Mutating a minibinder against AlpA

The target was the putative DNA-binding transcriptional regulator AlpA from Afipia, or possibly one domain of it.

Target sequence: MSSEPKPIYKMLRLKQVVEMTGLPPASIYSEMARGAFPSNVALSANRVAWVEAEVQAWLHPRIEASKKSETSNPRGCRRPKAAADGARPARVPRHIKSTRADGRRSART

Starting minibinder: SLRRLRRVAIKLYEIFRASGSREEVFRRLDELAMEDEFAFYLMSSAFNPRVRPEDEEGRRFARYLKAFMEAVDNGDWDGAERAVRKMLAQ

Predicted structure:
Amino acid sequence: MSSEPKPIYKMLRLKQVVEMTGLPPASIYSEMARGAFPSNVALSANRVAWVEAEVQAWLHPRIEASKKSETSNPRGCRRPKAAADGARPARVPRHIKSTRADGRRSART
Amino acid sequence: SLRRLRRVAIKLYEIFRASGSREEVFRRLDELAMEDEFAFYLMSSAFNPRVRPEDEEGRRFARYLKAFMEAVDNGDWDGAERAVRKMLAQ
């Protein structure tokens, strides 16, 4: 055991981060832009990845918060899936020109 | 490198033209990111200052790509179209 960080980091590619977090790439980019998700790093001129430890550190507090709100199996679900589970009413129309507030979450530049 | 940028711009333009909603654009951008490492690199450079293209063309492209993605995210479709057309014009 040493007090210095090990020189070996596990690097995660986009697909692995999506699998670990359940976030689609668009959400990952949005959260990175807000400073709310770990930034990826350049491995080479055409390749980027995330440090696994950073992604885990992002996940840990969220898992802990979920434990506080979920004491057992959510079978008796307080909220029907339509609300919070990505089953929000699907936006279907092609209101490309008029849609402004509808298509945004707390996304940021 | 200019040739590769142009290829990504064409893919982005096609995504913009083919999509009818913010969610559909980002879904197709997600697919592009998974399939094209150079496109993914450029998307990363748009939002991560630790990923910076070495040449001016790449840096300019990343600025327009950031503007494109932000405009789509905010529902600013005119801004999104302007940004993608600037990427094509390179």

The structures and effects on binding described here were computed, so they are plausible estimates rather than measurements.

The first step, S21→A, scored about level with the starting design. The binder's S21 lay in a loop and only grazed the target's R91. Alanine made no lasting contact, and although the binder shifted on the target, the serine hydroxyl seemed to have contributed little. The starting sequence remained the working design.

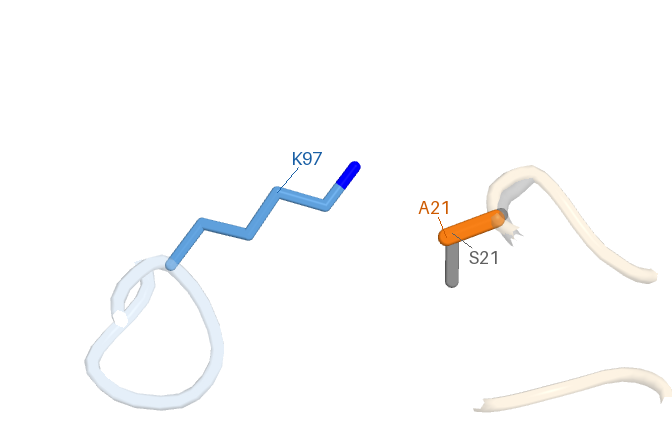
S21→A near target K97, with the old binder laid onto the new pose; in the close-ups, old side chains are gray, new ones orange and target residues blue. Each close-up shows one of several predicted models, with close polar atoms joined by dashes; only those that persist from model to model count as bonds in the text.

S21→L came next and also scored on a par with the working design. The pose moved again, but leucine found no steady partner on the target. A larger hydrophobic side chain generally helps only when it has a surface to bury itself against, and this loop apparently offered none. Serine stayed.

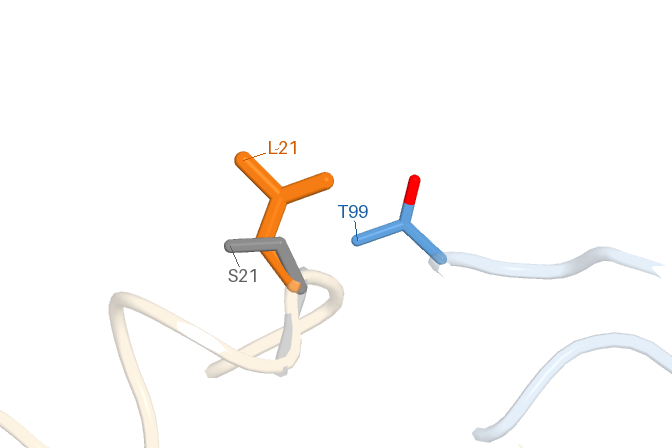
S21→L near target T99, with the old binder laid onto the new pose.

With N74→R, in the binder's fourth helix, the design scored much as before. The asparagine had brushed target R100, while arginine held no consistent contact. In the shifted pose, binder M34 also lost its packing against target V18, at no evident cost. The mutation was set aside.

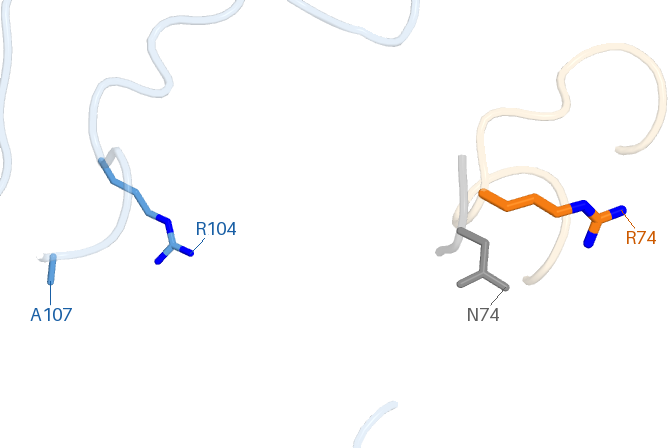
N74→R with target R104 and A107.

The next step combined R4→K, F40→Y and S44→Y, and it scored below the working design. Binder R4 had only skimmed target N46, but the other two were central, both in the third helix. F40 had rested against target L14, Y29, V48 and W50, and binder S44 had hydrogen-bonded to target N40 while touching V48. The variant could not be placed reliably. Adding bulk there may have crowded the interface, though no single mutation could be blamed, and none was kept.

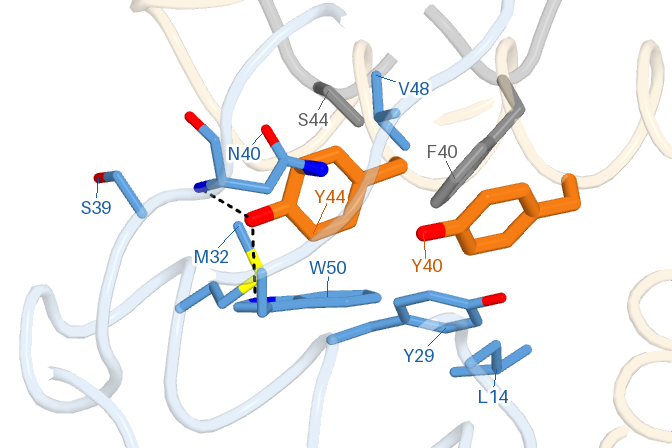
F40→Y and S44→Y among target L14, Y29, M32, S39, N40, V48 and W50.

G20→D scored neither above nor below the working design to any real degree. This binder loop glycine had been in marginal contact with target P93. Aspartate formed no stable interaction, despite the many basic residues in that stretch of the target. The pose changed and brought binder W77 against P93, without apparent benefit, so glycine was retained.

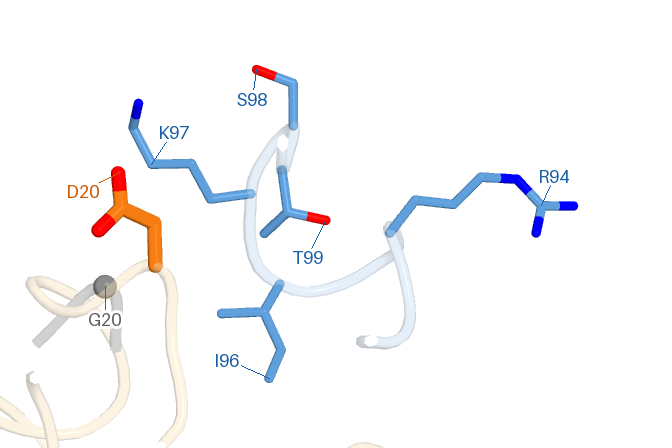
G20→D with target R94, I96, K97, S98 and T99.

Made together, A33→L, E37→F and F38→V scored below the working design. Binder A33 had lightly touched target L14 and Y29, E37 had formed salt bridges with target R13 and R47, and F38 had leaned on target N46. No dependable pose emerged afterward. Removing the negative charge beside the arginines was one plausible cause, but the larger leucine or the loss of the ring at 38 could also have mattered. All three were dropped.

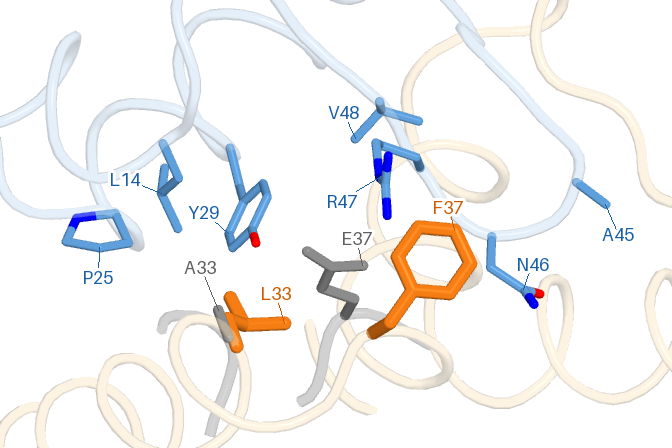
A33→L and E37→F, laid onto the earlier design's pose, with target L14, P25, Y29, A45, N46, R47 and V48.

A step joining E24→D, E37→D and V51→I scored above the working design. Binder position 24 had no regular target contact before or after. At 37, the shorter aspartate kept the charge but gave up the salt bridges, only just reaching target R13 and N46. In the loop after the third helix, V51 had touched target A42 and V48, whereas I51 lay against N40, V41 and V48 in an altered pose. Isoleucine's extra carbon may have fitted the target's strands better, but the mutations were not tested separately. All three entered the working design.

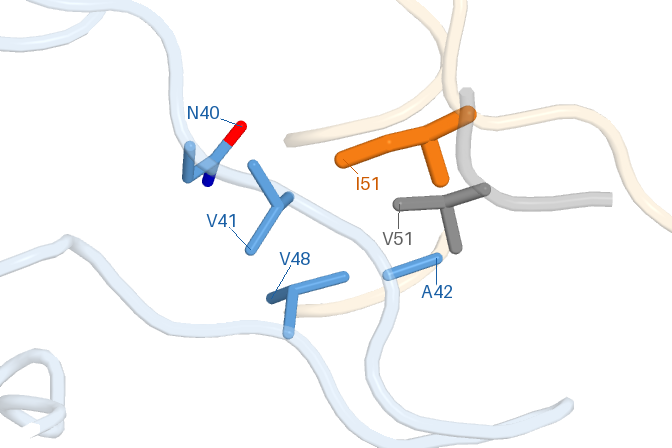
V51→I with target N40, V41, A42 and V48.

S44→R scored far below this new working design. The binder's serine had tucked against target V48 and hydrogen-bonded to N40, and with arginine the complex had no trustworthy arrangement. Arginine can donate hydrogen bonds too, but it is much longer and charged, and there was probably no room for it. It was discarded.

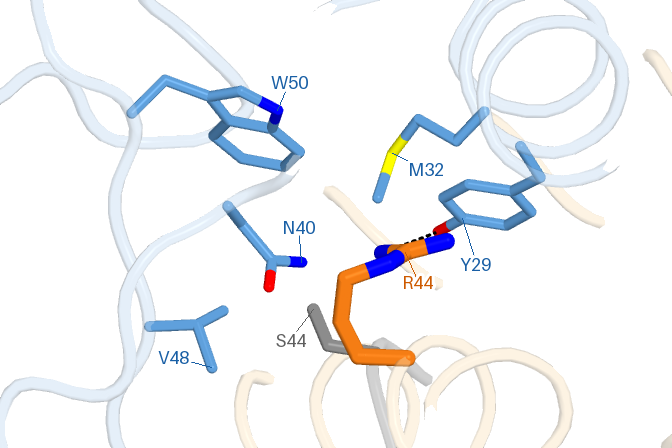
S44→R with target Y29, M32, N40, V48 and W50.

When R22→K, E23→S and N48→Q were introduced together, the design scored far below the working one. In the binder's second helix, R22 had scarcely met target R88, and E23 had no steady partner. N48, in a loop, had hydrogen-bonded to both the backbone and the side chain of target N40. The variant's placement was uncertain. Glutamine carries the same amide one carbon farther out, which could have spoiled that geometry, although its effect was not isolated. The working design stood.

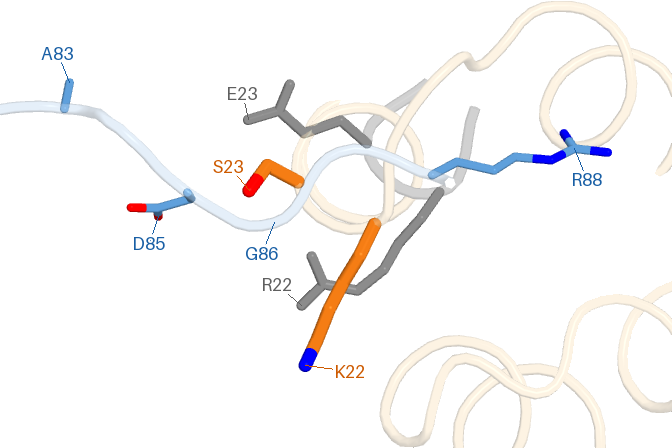
R22→K and E23→S with target A83, D85, G86 and R88.

Y41→M, in the binder's third helix, scored below the working design. Tyrosine had covered target A45, N46 and V48 and made a hydrogen bond to the A45 backbone. Methionine, in a displaced pose, touched only N46. A slender, flexible chain seemed a poor substitute for a broad ring with a hydroxyl, and tyrosine was kept.

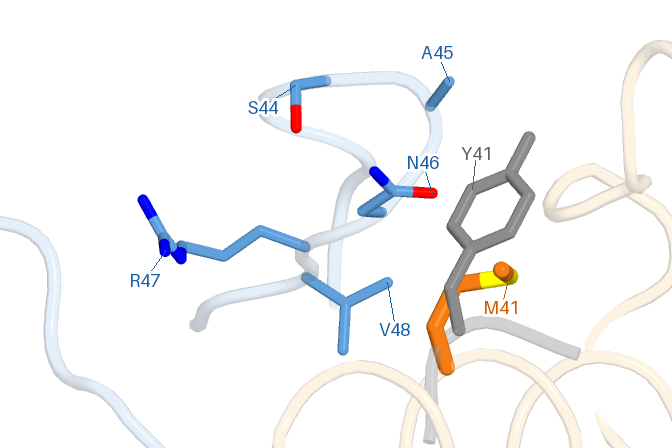
Y41→M with target S44, A45, N46, R47 and V48.

The mutation A62→V scored below the working design as well. Neither side chain at this position in the binder's fourth helix made steady target contact, so the contacts did not explain the result. The pose did move, and valine, which branches next to the backbone and suits helices less than alanine, may have disturbed the binder itself. It was not adopted.

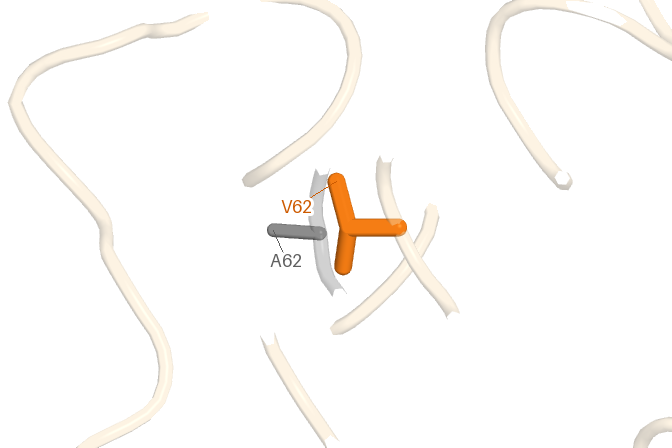
A62→V, with no target residue close enough to be drawn.

S44→T scored far below the working design. Threonine has a hydroxyl that could in principle have preserved the binder's hydrogen bond to target N40, yet no convincing pose was found. It differs from serine by just a methyl group, which suggested that the space beside target V48 was very tight, or that the helix could not accept branching there. Serine remained.

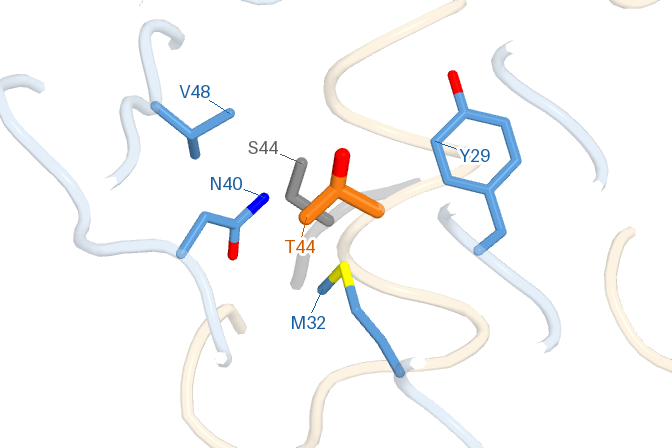
S44→T with target Y29, M32, N40 and V48.

Lysine at the same binder position, S44→K, likewise scored far below the working design and was rejected. Serine's contacts with target N40 and V48 gave way to a complex with no settled geometry. Since neutral threonine had also fared badly, charge alone could not account for the pattern. Every replacement tried was larger than serine, making limited space the simplest reading.

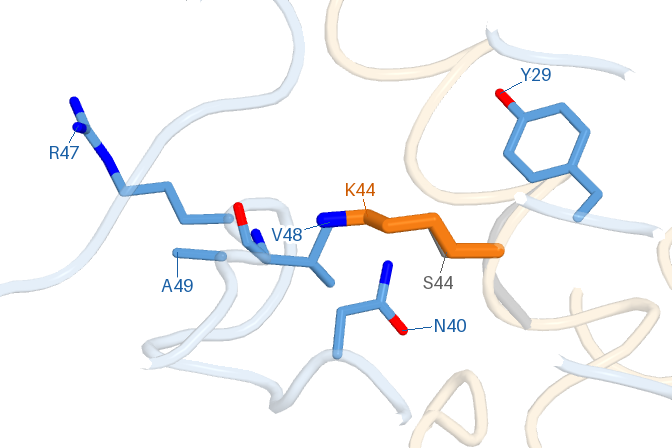
S44→K, laid onto the earlier design's pose, with target Y29, N40, R47, V48 and A49.

In the binder's second helix, M34→F scored above the working design. By this point methionine was resting on target L14, K15 and P25, and phenylalanine held those contacts while also reaching V18. Its broad, rigid ring probably covered this largely nonpolar patch more fully. As the pose adjusted, binder F47 gained contact with target A33, and binder Y41 lost its hydrogen bond to the target's A45 backbone. F34 was carried forward.

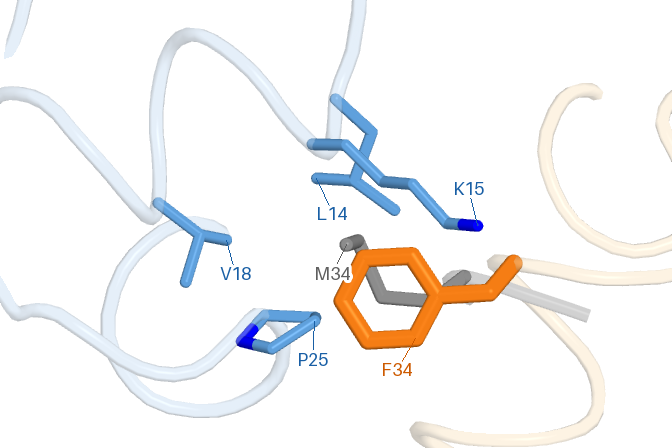
M34→F with target L14, K15, V18 and P25.

Y41→R scored far below the updated working design. Even without its hydrogen bond, the binder's tyrosine had still packed against target A45, N46 and V48, whereas the arginine variant had no reliable pose. Taken with the methionine result, this suggested that the ring's shape mattered. A positive charge near target R47 may have added a further penalty. Tyrosine stayed in place.

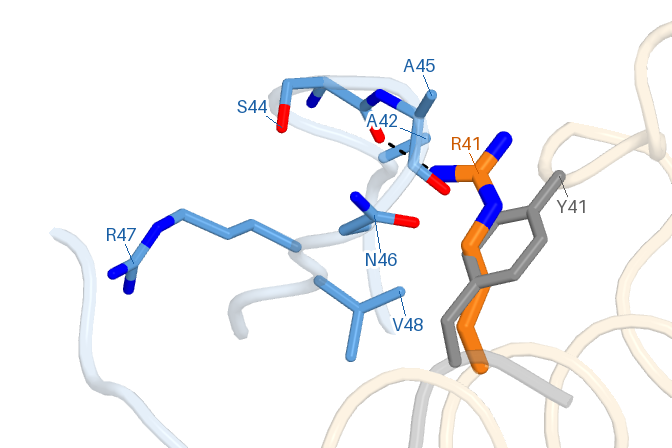
Y41→R with target A42, S44, A45, N46, R47 and V48.

The step F40→D scored far above the working design. The binder's phenylalanine had been surrounded by target L14, Y29, V48 and W50. Aspartate kept only the packing on L14 and formed a hydrogen bond with Y29, while the pose shifted and binder M69 came away from that same tyrosine. Putting a charge among hydrophobic residues is usually costly, but here the target's tyrosine hydroxyl offered a polar partner. The smaller side chain may also have let the helix seat better, which would be consistent with the earlier combination containing F40→Y, though that was weak evidence. D40 joined the working design.

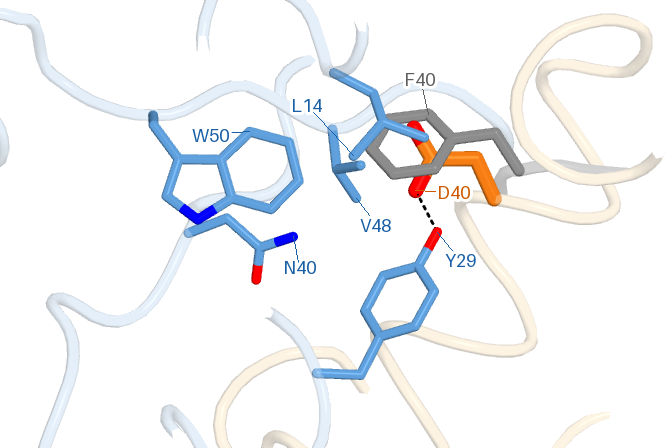
F40→D with target L14, Y29, N40, V48 and W50.

F47→Y, late in the binder's third helix, scored below the working design. Phenylalanine had lain on target Y29 and A33. Tyrosine kept both and also touched target S30 in a changed pose, so the extra contact brought no advantage. Its hydroxyl made no evident hydrogen bond and may have been partly buried without a partner. The mutation was left out.

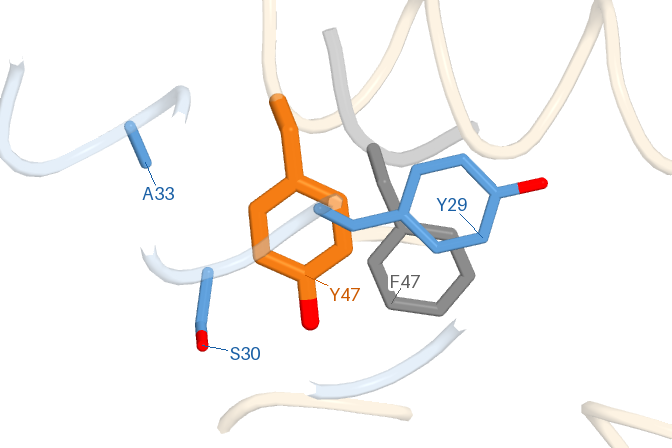
F47→Y with target Y29, S30 and A33.

With F47→I, the design scored far below the working one. The binder ring that had met target Y29 and A33 was gone, and the variant could not be positioned with confidence. Isoleucine is hydrophobic but shorter and branched, so the two substitutions together suggested a need for a flat, wholly nonpolar side chain. Phenylalanine was retained.

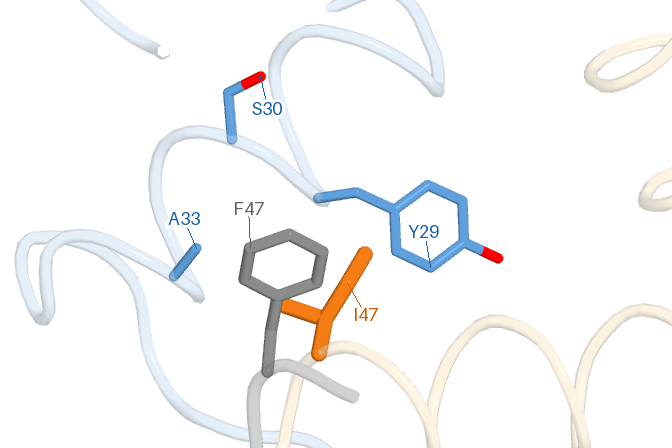
F47→I with target Y29, S30 and A33.

The best design overall carried E24→D, M34→F, E37→D, F40→D and V51→I. It scored far above the start and had a confidently predicted interface, in which binder D37 did form salt bridges with target R13 and R47.

Final minibinder: SLRRLRRVAIKLYEIFRASGSREDVFRRLDELAFEDDFADYLMSSAFNPRIRPEDEEGRRFARYLKAFMEAVDNGDWDGAERAVRKMLAQ

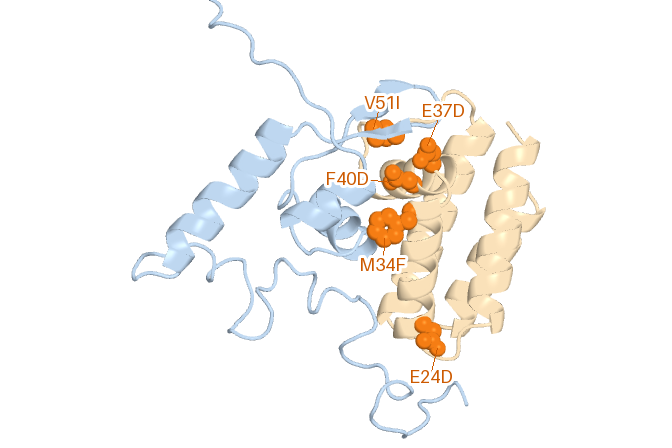
The whole final complex, with the target pale blue, the binder pale orange and the side chains that differ from the start as orange spheres.

The predictions favored an interface carried by the binder's second and third helices and the following loop. They preferred phenylalanine at binder position 34, over target L14, K15, V18 and P25, and at 47, against target Y29 and A33. Tyrosine suited binder position 41, beside target A45 and N46. Isoleucine at 51 lay along the target's strands, though it was tested only alongside other mutations. Binder F26 and D30, on target A26 and P25, and M43, on target Y29, also made contact but were never varied.

Between the rings, the predictions favored short polar side chains: aspartate at binder position 40 to hydrogen-bond with target Y29, and serine at 44 to meet target N40. With less direct evidence, they supported asparagine at 48, also bonded to N40, and an acidic residue at 37 facing target R13 and R47.

The changes to avoid, by these predictions, were enlarging binder S44, replacing the ring at 41 or 47 with a non-aromatic chain, adding a hydroxyl at 47, and putting valine at 62. The mutations tried at binder positions 20, 21 and 74, near the target's arginine-rich tail, offered no predicted gain in binding.